User: The target is a jacalin-type lectin domain-containing protein from Ceratobasidium sp. AG-Ba.

Target sequence: MEPTPAISALYGGGRSPEAMGQPYDDMGELGPRLDTKHPIESLSVSWGNVIDGISITYRLKNNETLKKEHGSQTGPGRKIDTITLEPTENIIEVSGVQGESLEHSDWGCQVTRLSFTIFDYATGLTRSVGMLGAGKQLDQESRQDILVRGPLAGLKGISNDKASLVGLNTVQFYTLSPV

Starting minibinder: MAITEEERRRLQRELDRGADEAAASGDRRLARRFQAALSKLMVLALFARSDGAPERAFEGIKRSLEETKEEWERSR

In silico complex, binder last:
């Protein structure tokens, strides 16, 4: 009996097609091969004022791993934070902010801040990573909160993987639930 | 000691109800406490039948539920 994936609201968007990039769907690509008990080995976030990109390493059923990169992974002045999960750990909450920049109207709506809550079922303890993203010059009228609950399993969206900055553009989060 | 499917569903319903009621009353902090416990229960449910999730983690979720319910009742 395999867990059932669910998908979050879509965050971000509103740029020209050329700046937005190409669709990606990690669950659609990897779903049957994904180790749904421990689907994520690690997740790295590249950020500055906004979340520029995300890199995620998935665990497959055969104990192999596969890395996916979405958006801008490096750039001048960017920070990178990496979450490495023990086999007993899951990301059980993703929270954050999306919105438009007052100084960069051409960016559309971007994810500006993210935080992750990690639960270790072996110890019963939680830990948090974040808030990532500076979120400066956010248009407060455009602000919307991000909140995704449940064991994170994968990513979907539209990203410009060739952009040196601000390449994430959109993201949705897959979570798992028992049937 | 594994959680039964009936007990899991009961706890899930109680957590869902608590989260909904707290949210409807505008108590965002309490609603998030219920939702956090629900997320942990989902993780344990994914592993409860096969891998023997630690009793400590399961009892922690039950305790969190009872503590949150007591706070909710006291604040009403």
């Amino acid at each position: 009996m395999e867990p059932t994936p669910a998908i979050s609201a879509l965050y971000g968007g509103g740029r020209s097609p050329e700046a937005m990039g190409q669709p990606y769907d990690d669950m659609g690509e990897l779903g049957p091969r994904l180790d749904t008990k421990h689907p994520i080995e690690s997740l790295s976030v590249s950020w500055g004022n906004v979340i520029d990109g995300i890199s995620i390493t998935y665990r497959l059923k055969n104990n192999e791993t596969l890395k996916k990169e979405h958006g801008s992974q490096t750039g001048p002045g960017r920070k990178i934070d990496t979450i490495t999960l023990e086999p007993t750990e899951n990301i059980i909450e993703v929270s954050g902010v999306q919105g438009e920049s007052l100084e960069h109207s051409d960016w559309g709506c971007q994810v500006t801040r993210l935080s992750f809550t990690i639960f270790d079922y072996a110890t019963g303890l939680t830990r948090s990573v974040g808030m990532l993203g500076a979120g400066k010059q956010l248009d407060q009228e455009s602000r919307q909160d991000i909140l995704v609950r449940g064991p994170l399993a994968g990513l979907k969206g539209i990203s410009n993987d060739k952009a040196s900055l601000v390449g994430l553009n959109t993201v949705q989060f897959y979570t798992l639930s028992p049937v | 000691m594994a959680i039964t499917e009936e007990e899991r569903r009961r706890l899930q319903r109680e957590l869902d109800r608590g989260a909904d009621e707290a949210a409807a009353s505008g108590d965002r902090r309490l609603a998030r406490r219920f939702q956090a416990a629900l997320s942990k229960l989902m993780v344990l449910a994914l592993f409860a039948r096969s891998d023997g999730a630690p009793e400590r983690a399961f009892e922690g979720i039950k305790r969190s539920l009872e503590e949150t319910k007591e706070e909710w009742e006291r604040s009403r």

Expert: All structures here, and all gains, losses and ties in binding, are computed rather than measured.

User: After the binder edits V43L+A57R, how does the candidate compare with the parent, meaning the best design so far?

Expert: It is predicted to bind worse. In the parent, V43 on helix 2 nestles among the target's N90, F119, Y121 and P151, while A57 on helix 3 grazes F119, Y121 and G124. Larger side chains may crowd these spots, but the candidate has no reliable pose to show how.

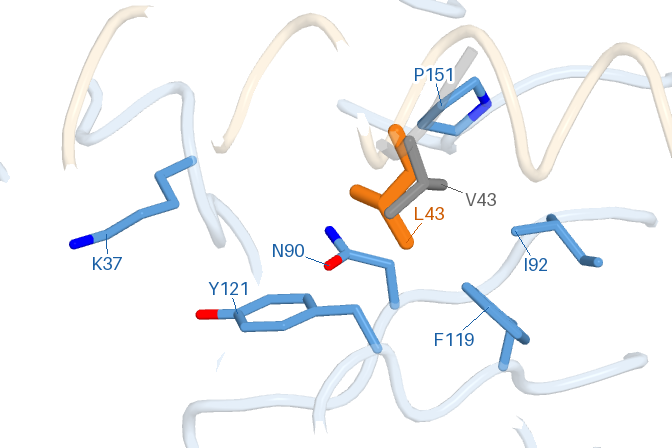
V43L beside target N90, F119, Y121 and P151, with the old side chain gray, the new one orange and target residues blue. The close-ups each come from a single predicted structure, whose polar contacts are dashed; a bond that most other predictions lack is treated as absent in the text.

User: Does R32F+F47M bind more tightly than the parent?

Expert: No, about as tightly in the predictions. On helix 2, binder position 32 trades a salt bridge with target E93 for packing against R149. M47 lies against target K37 and Y121 as phenylalanine did, so a flexible hydrophobic side chain seems acceptable. The parent stays.

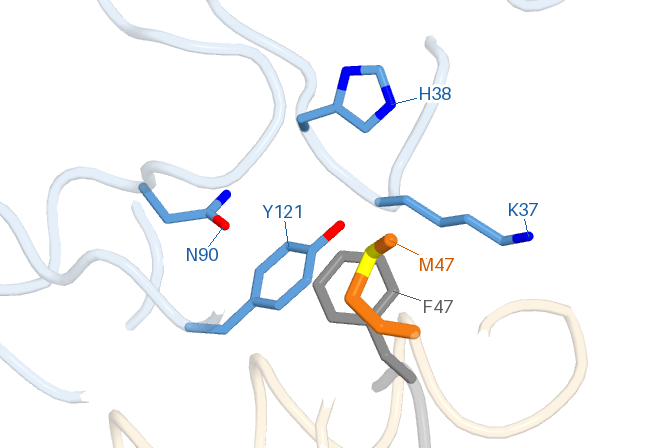
F47M with target K37, N90 and Y121.

User: Is V43N+L44M affinity-enhancing, affinity-reducing or affinity-neutral?

Expert: Affinity-reducing, as modelled, and without a dependable pose. Binder L44 only brushes target Y121, whereas V43 is well surrounded. Burying a polar amide in that largely hydrophobic patch could be costly, though neither edit is tested alone.

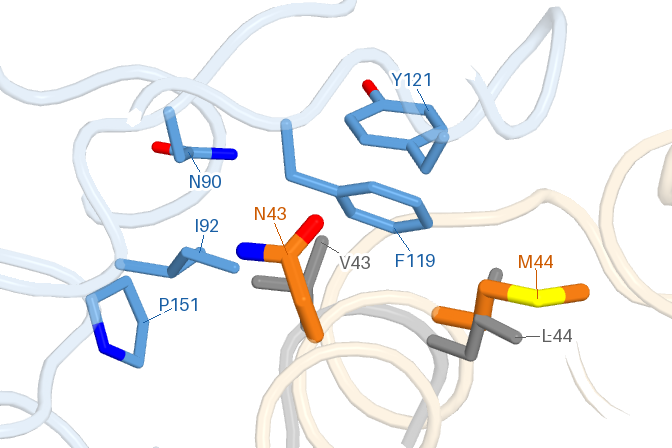
V43N+L44M near target N90, F119, Y121 and P151.

User: If the parent acquires R32E+R56K, which way does binding move?

Expert: Probably nowhere; the prediction stays about flat. Binder E32 gives up the salt bridge to target E93 and just reaches R149. On helix 3, K56 loses arginine's hydrogen bond to the backbone of target A122 and skims T123. Neither bond appears essential.

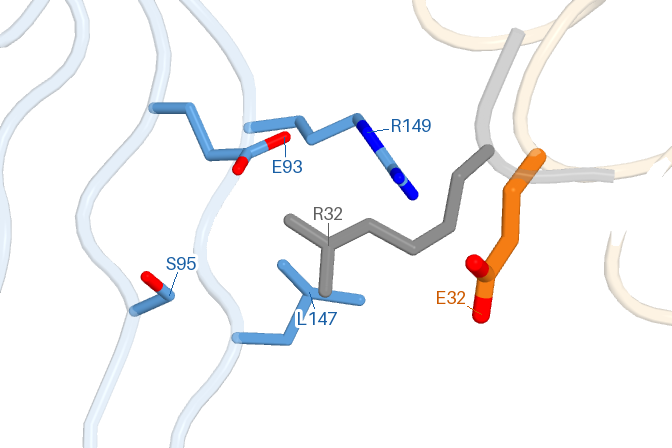
R32E with target E93 and R149.

User: Does R56K alone help or hurt?

Expert: Neither, by the prediction. The lysine finds no lasting target contact, supporting the idea that the bond to target A122 is dispensable. Elsewhere, binder Q35 gains a hydrogen bond to target R149, while binder S39 loses one to G150. The starting design remains the parent.

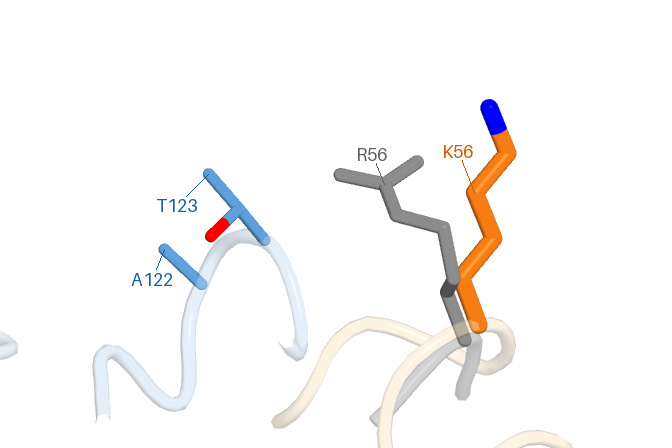
R56K beside target A122 and T123.

User: Suppose A45L+W72L is introduced. What happens to binding?

Expert: It is predicted to improve, making this the new parent. Position 45 on helix 2 still rests on target P178, and leucine plausibly covers more of that nonpolar ring. Position 72 on helix 3 stays off the target. Binder F47 also reaches target L176 and binder D51 hydrogen-bonds to Y121, although binder S39 loses its bonds to the target backbone. Either edit could be responsible.

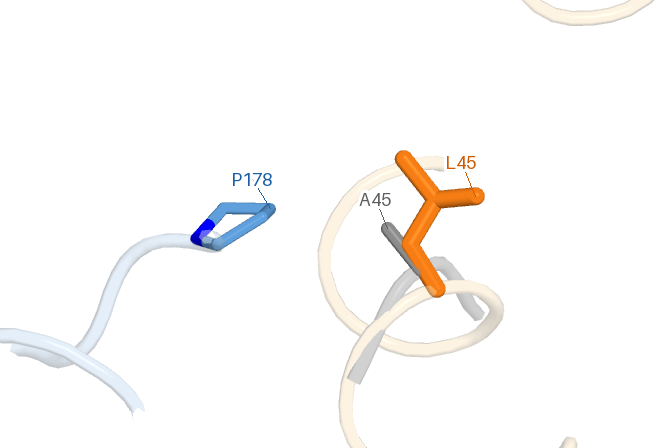
A45L against target P178.

User: Following Q35M+A48G, how does the binder compare with the parent?

Expert: Its predicted binding is comparable, so neither edit is kept. On helix 2, M35 leans on target R149 as glutamine did. In the loop after that helix, glycine gives up alanine's packing on target Y121, apparently at little cost.

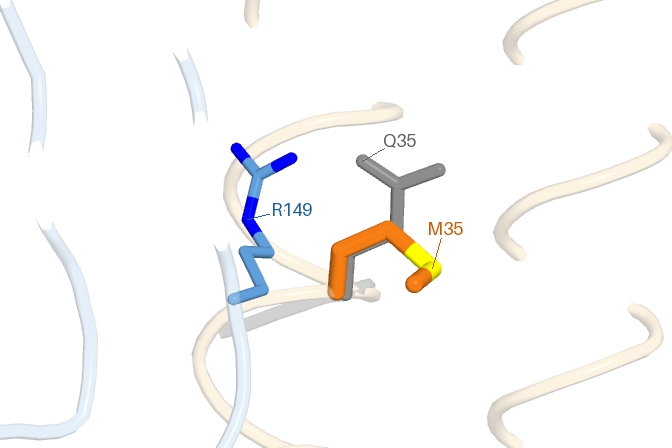
Q35M against target R149.

User: Does R32E+A57T bind more tightly than the parent?

Expert: Yes, more tightly in the model, and both edits carry forward. Where alanine made only glancing contact, binder T57 packs on target Y121 and G124 and hydrogen-bonds to the Y121 backbone. Threonine suits such a spot, offering both a methyl and a hydroxyl. R32E sacrifices the bridge to target E93 but removes a positive charge near target R149. Its earlier appearance in a neutral pair suggests, without proving, that T57 matters more.

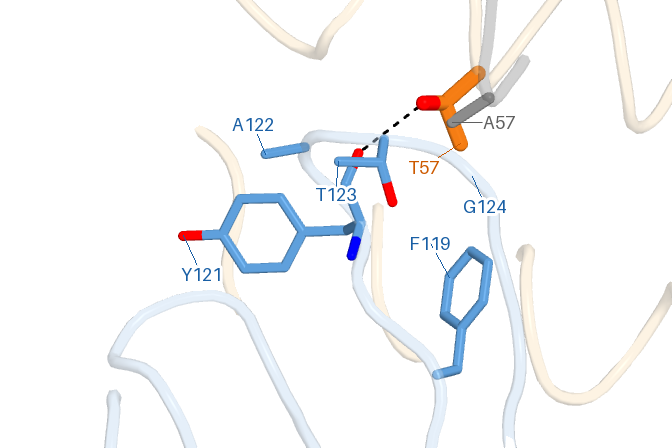
A57T with target F119, Y121 and G124.

User: How would you categorise the effect of F47V on affinity?

Expert: Affinity-neutral, as computed. In this parent, F47 spans the target's K37, N90, Y121, P151 and L176; valine keeps only Y121. New packing by binder M42 on target P151 and binder R49 on target M1 may compensate. The parent retains F47.

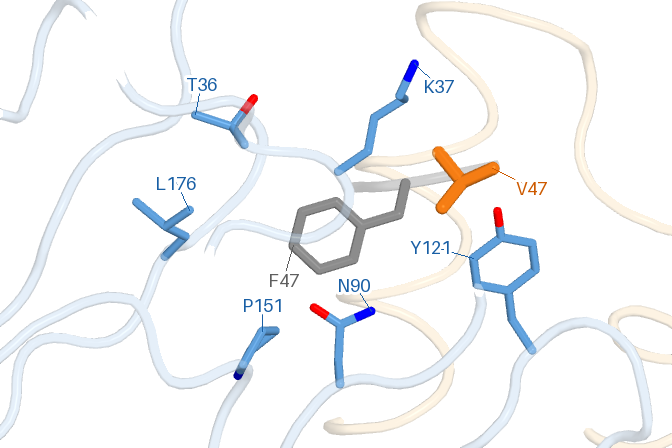
F47V among target K37, N90, Y121, P151 and L176.

User: If the parent acquires K40F, where does binding go?

Expert: Sharply downward in the prediction, with no trustworthy pose left. Binder K40, on helix 2, packs against target F119, presumably through its hydrocarbon stem. A rigid ring may not fit where that slender, flexible chain lies.

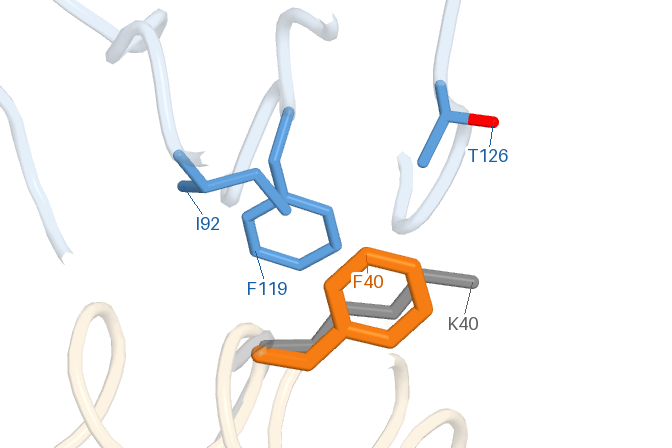
K40F near target I92, F119 and T126.

User: Does K40D+L46K help or hurt?

Expert: It hurts predicted binding badly, and the pose is again uncertain. Aspartate is short and negative, a poor substitute for lysine's stem against target F119. Binder L46, also on helix 2, sits among the target's P3, P151, L176, S177 and P178, a mostly nonpolar setting for a new charge. Either edit might explain the drop.

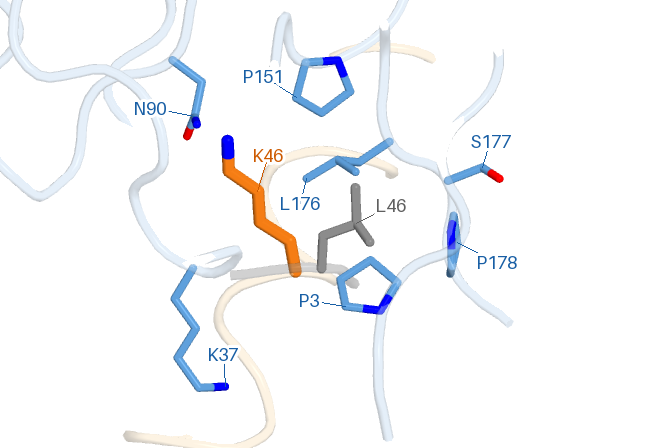
L46K, with the candidate laid onto the parent's pose, among target P3, P151, L176 and P178.

User: Suppose M42E+L46F goes into the binder. What happens?

Expert: Binding is expected to weaken. Binder E42 still touches target P178 but brings a charge to that nonpolar ring. F46 keeps the target's P3, L176 and P178 while losing P151 and S177, and binder L44 and L45 lose their packing too. The bulkier ring may hold helix 2 away, though the glutamate could share the blame.

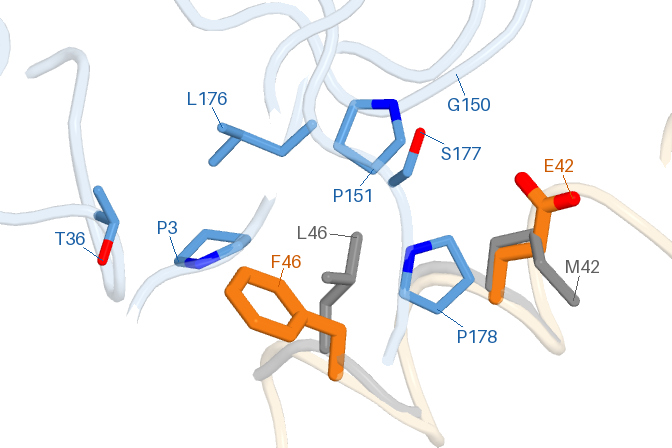
M42E+L46F with target P3, P151, L176, S177 and P178.

User: Following T57M+L72Y, how does the candidate compare with the parent?

Expert: It binds worse in the model. Binder M57 lies on target T123 and G124, losing threonine's packing and hydrogen bond with Y121. Binder position 72 remains clear of the target, so the missing hydroxyl at 57 is a plausible cause, though not an isolated one.

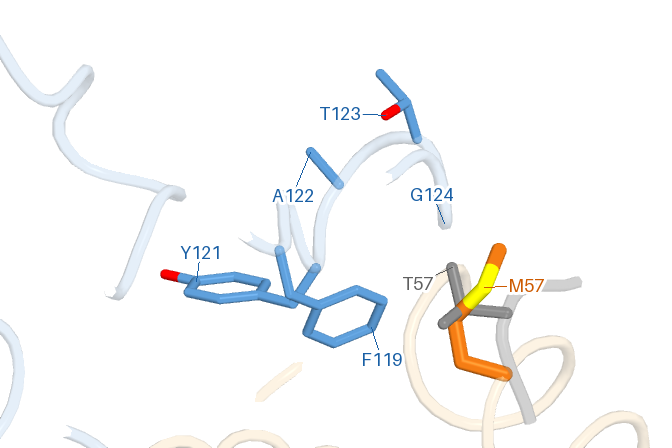
T57M beside target Y121, T123 and G124.

User: Does R8Y+A37I bind more tightly than the parent?

Expert: Yes, it is predicted to, and it becomes the parent. On helix 1, Y8 packs on target P178, which arginine did not engage; aromatic rings often pair well with proline. Binder I37 makes no sustained target contact but might steady the helical bundle. Binder S50 and D51 also gain a hydrogen bond and a salt bridge, respectively, with target K37. The edits' separate contributions are unknown.

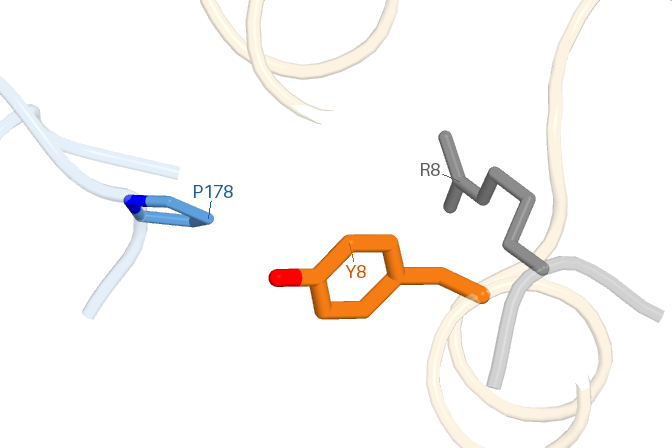
R8Y against target P178.

User: Is P54T affinity-enhancing, affinity-reducing or affinity-neutral?

Expert: Strongly affinity-enhancing in the prediction, so it joins the parent. The contacts do not explain the size of the gain. On helix 3, proline packed on target Y121 and A122, whereas threonine hardly meets Y121. Binder L46 gains a backbone hydrogen bond to target K37, but the S50 and D51 links to it disappear. Removing proline may let the binder's backbone settle more favorably.

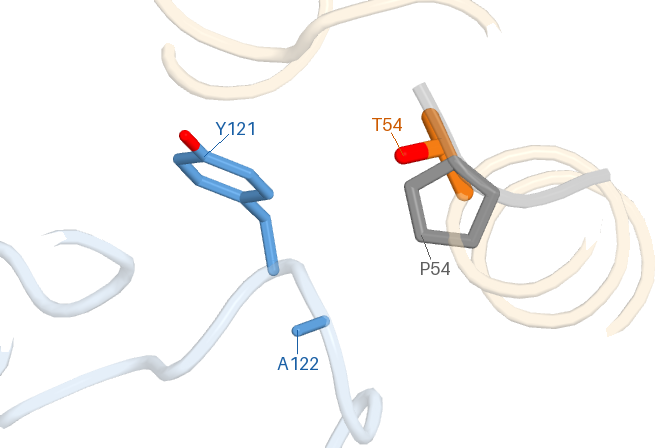
P54T near target Y121 and A122.

User: If the parent acquires M42Q+F47L, which way does binding move?

Expert: Steeply downward, as modelled. Binder Q42 keeps target P178 but loses P151. L47 keeps target K37 and P151 but loses N90, Y121 and L176, and binder L46's bond to K37 goes too. The tolerated M47 and V47 both retained Y121, so losing that contact may matter, as may polarity at 42.

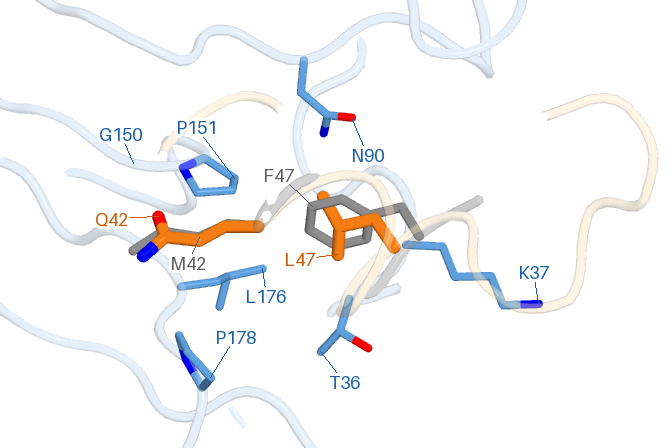
M42Q+F47L with target K37, N90, P151, L176 and P178.

User: Does E5M+R49L help or hurt?

Expert: It hurts predicted binding greatly, though the direct contacts reveal little. On helix 1, M5 packs on target M1 as glutamate did, and the loop's L49 loses only a faint touch on target Y121. Binder T57 loses its packing on target F119 and its hydrogen bond to the G124 backbone, suggesting an indirect effect.

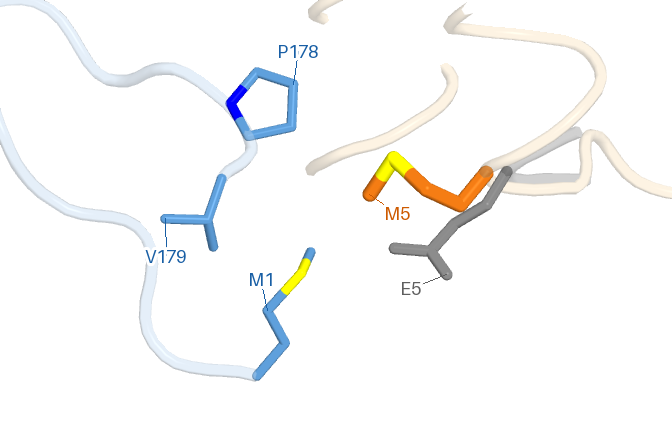
E5M near target M1 and P178.

User: Suppose K40F+T57M is introduced. What happens to binding?

Expert: It is predicted to weaken greatly, and the binder shifts on the target. Binder F40 leaves target I92 and lies on F119, Y121 and G124, the patch threonine occupied. Binder M57 loses steady contact, including the hydrogen bonds to the backbone of target Y121 and G124. The ring seems to take over that site without replacing its polar bonds, consistent with K40F's large drop alone.

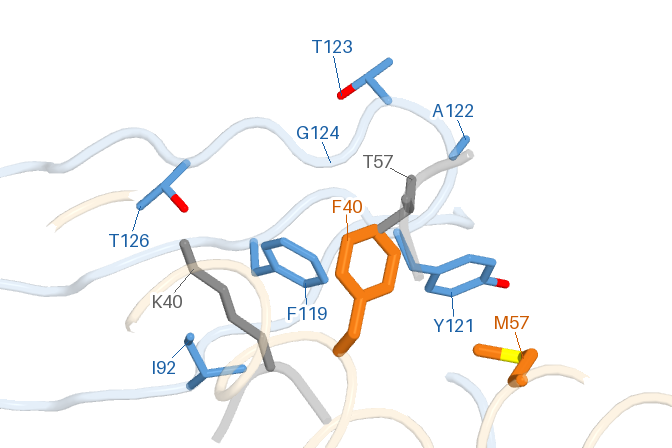
K40F+T57M with target I92, F119, Y121 and G124.

User: Which design is best overall, and what does this target want?

Expert: The P54T candidate, which carries R8Y+R32E+A37I+A45L+P54T+A57T+W72L. It is predicted to bind far better than the start, with a confidently modelled interface.

Final sequence: MAITEEEYRRLQRELDRGADEAAASGDRRLAERFQAILSKLMVLLLFARSDGATERTFEGIKRSLEETKEELERSR

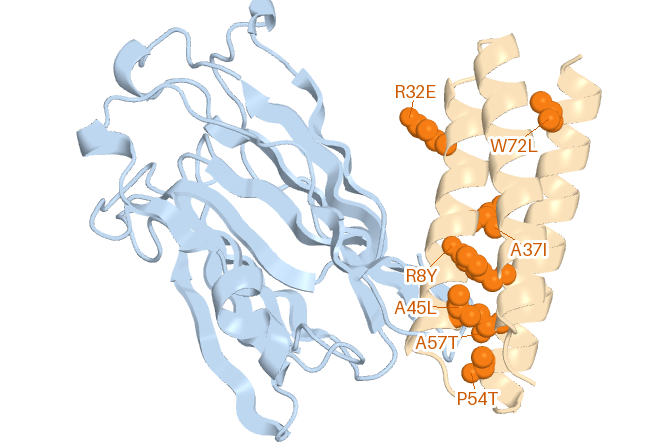
The whole final complex, with the target pale blue, the binder pale orange and side chains that differ from the start as orange spheres.

The predictions favor a largely hydrophobic face on helix 2. Binder V43 fits among target N90, F119, Y121 and P151, L46 covers P3 and L176, and K40 lays its long, slim side chain on I92 and F119. Binder F47 reaches from target K37 to Y121, although methionine and valine are tolerated in earlier parents. Binder M42, L45 and Y8 gather nonpolar surface around target P178.

On helix 3, the predictions favor threonine at 57, small enough to pack while hydrogen-bonding to the backbone of target Y121 and G124, and threonine over proline at 54. Binder positions 32, 35 and 56 look more forgiving.

The clearest thing to avoid is phenylalanine at 40. On evidence from paired edits, the predictions also disfavor aspartate at 40, polar side chains at 42, larger or polar ones at 43, charge or extra bulk at 46, leucine at 47, methionine or arginine at 57, and replacing E5 and R49 together with hydrophobic residues.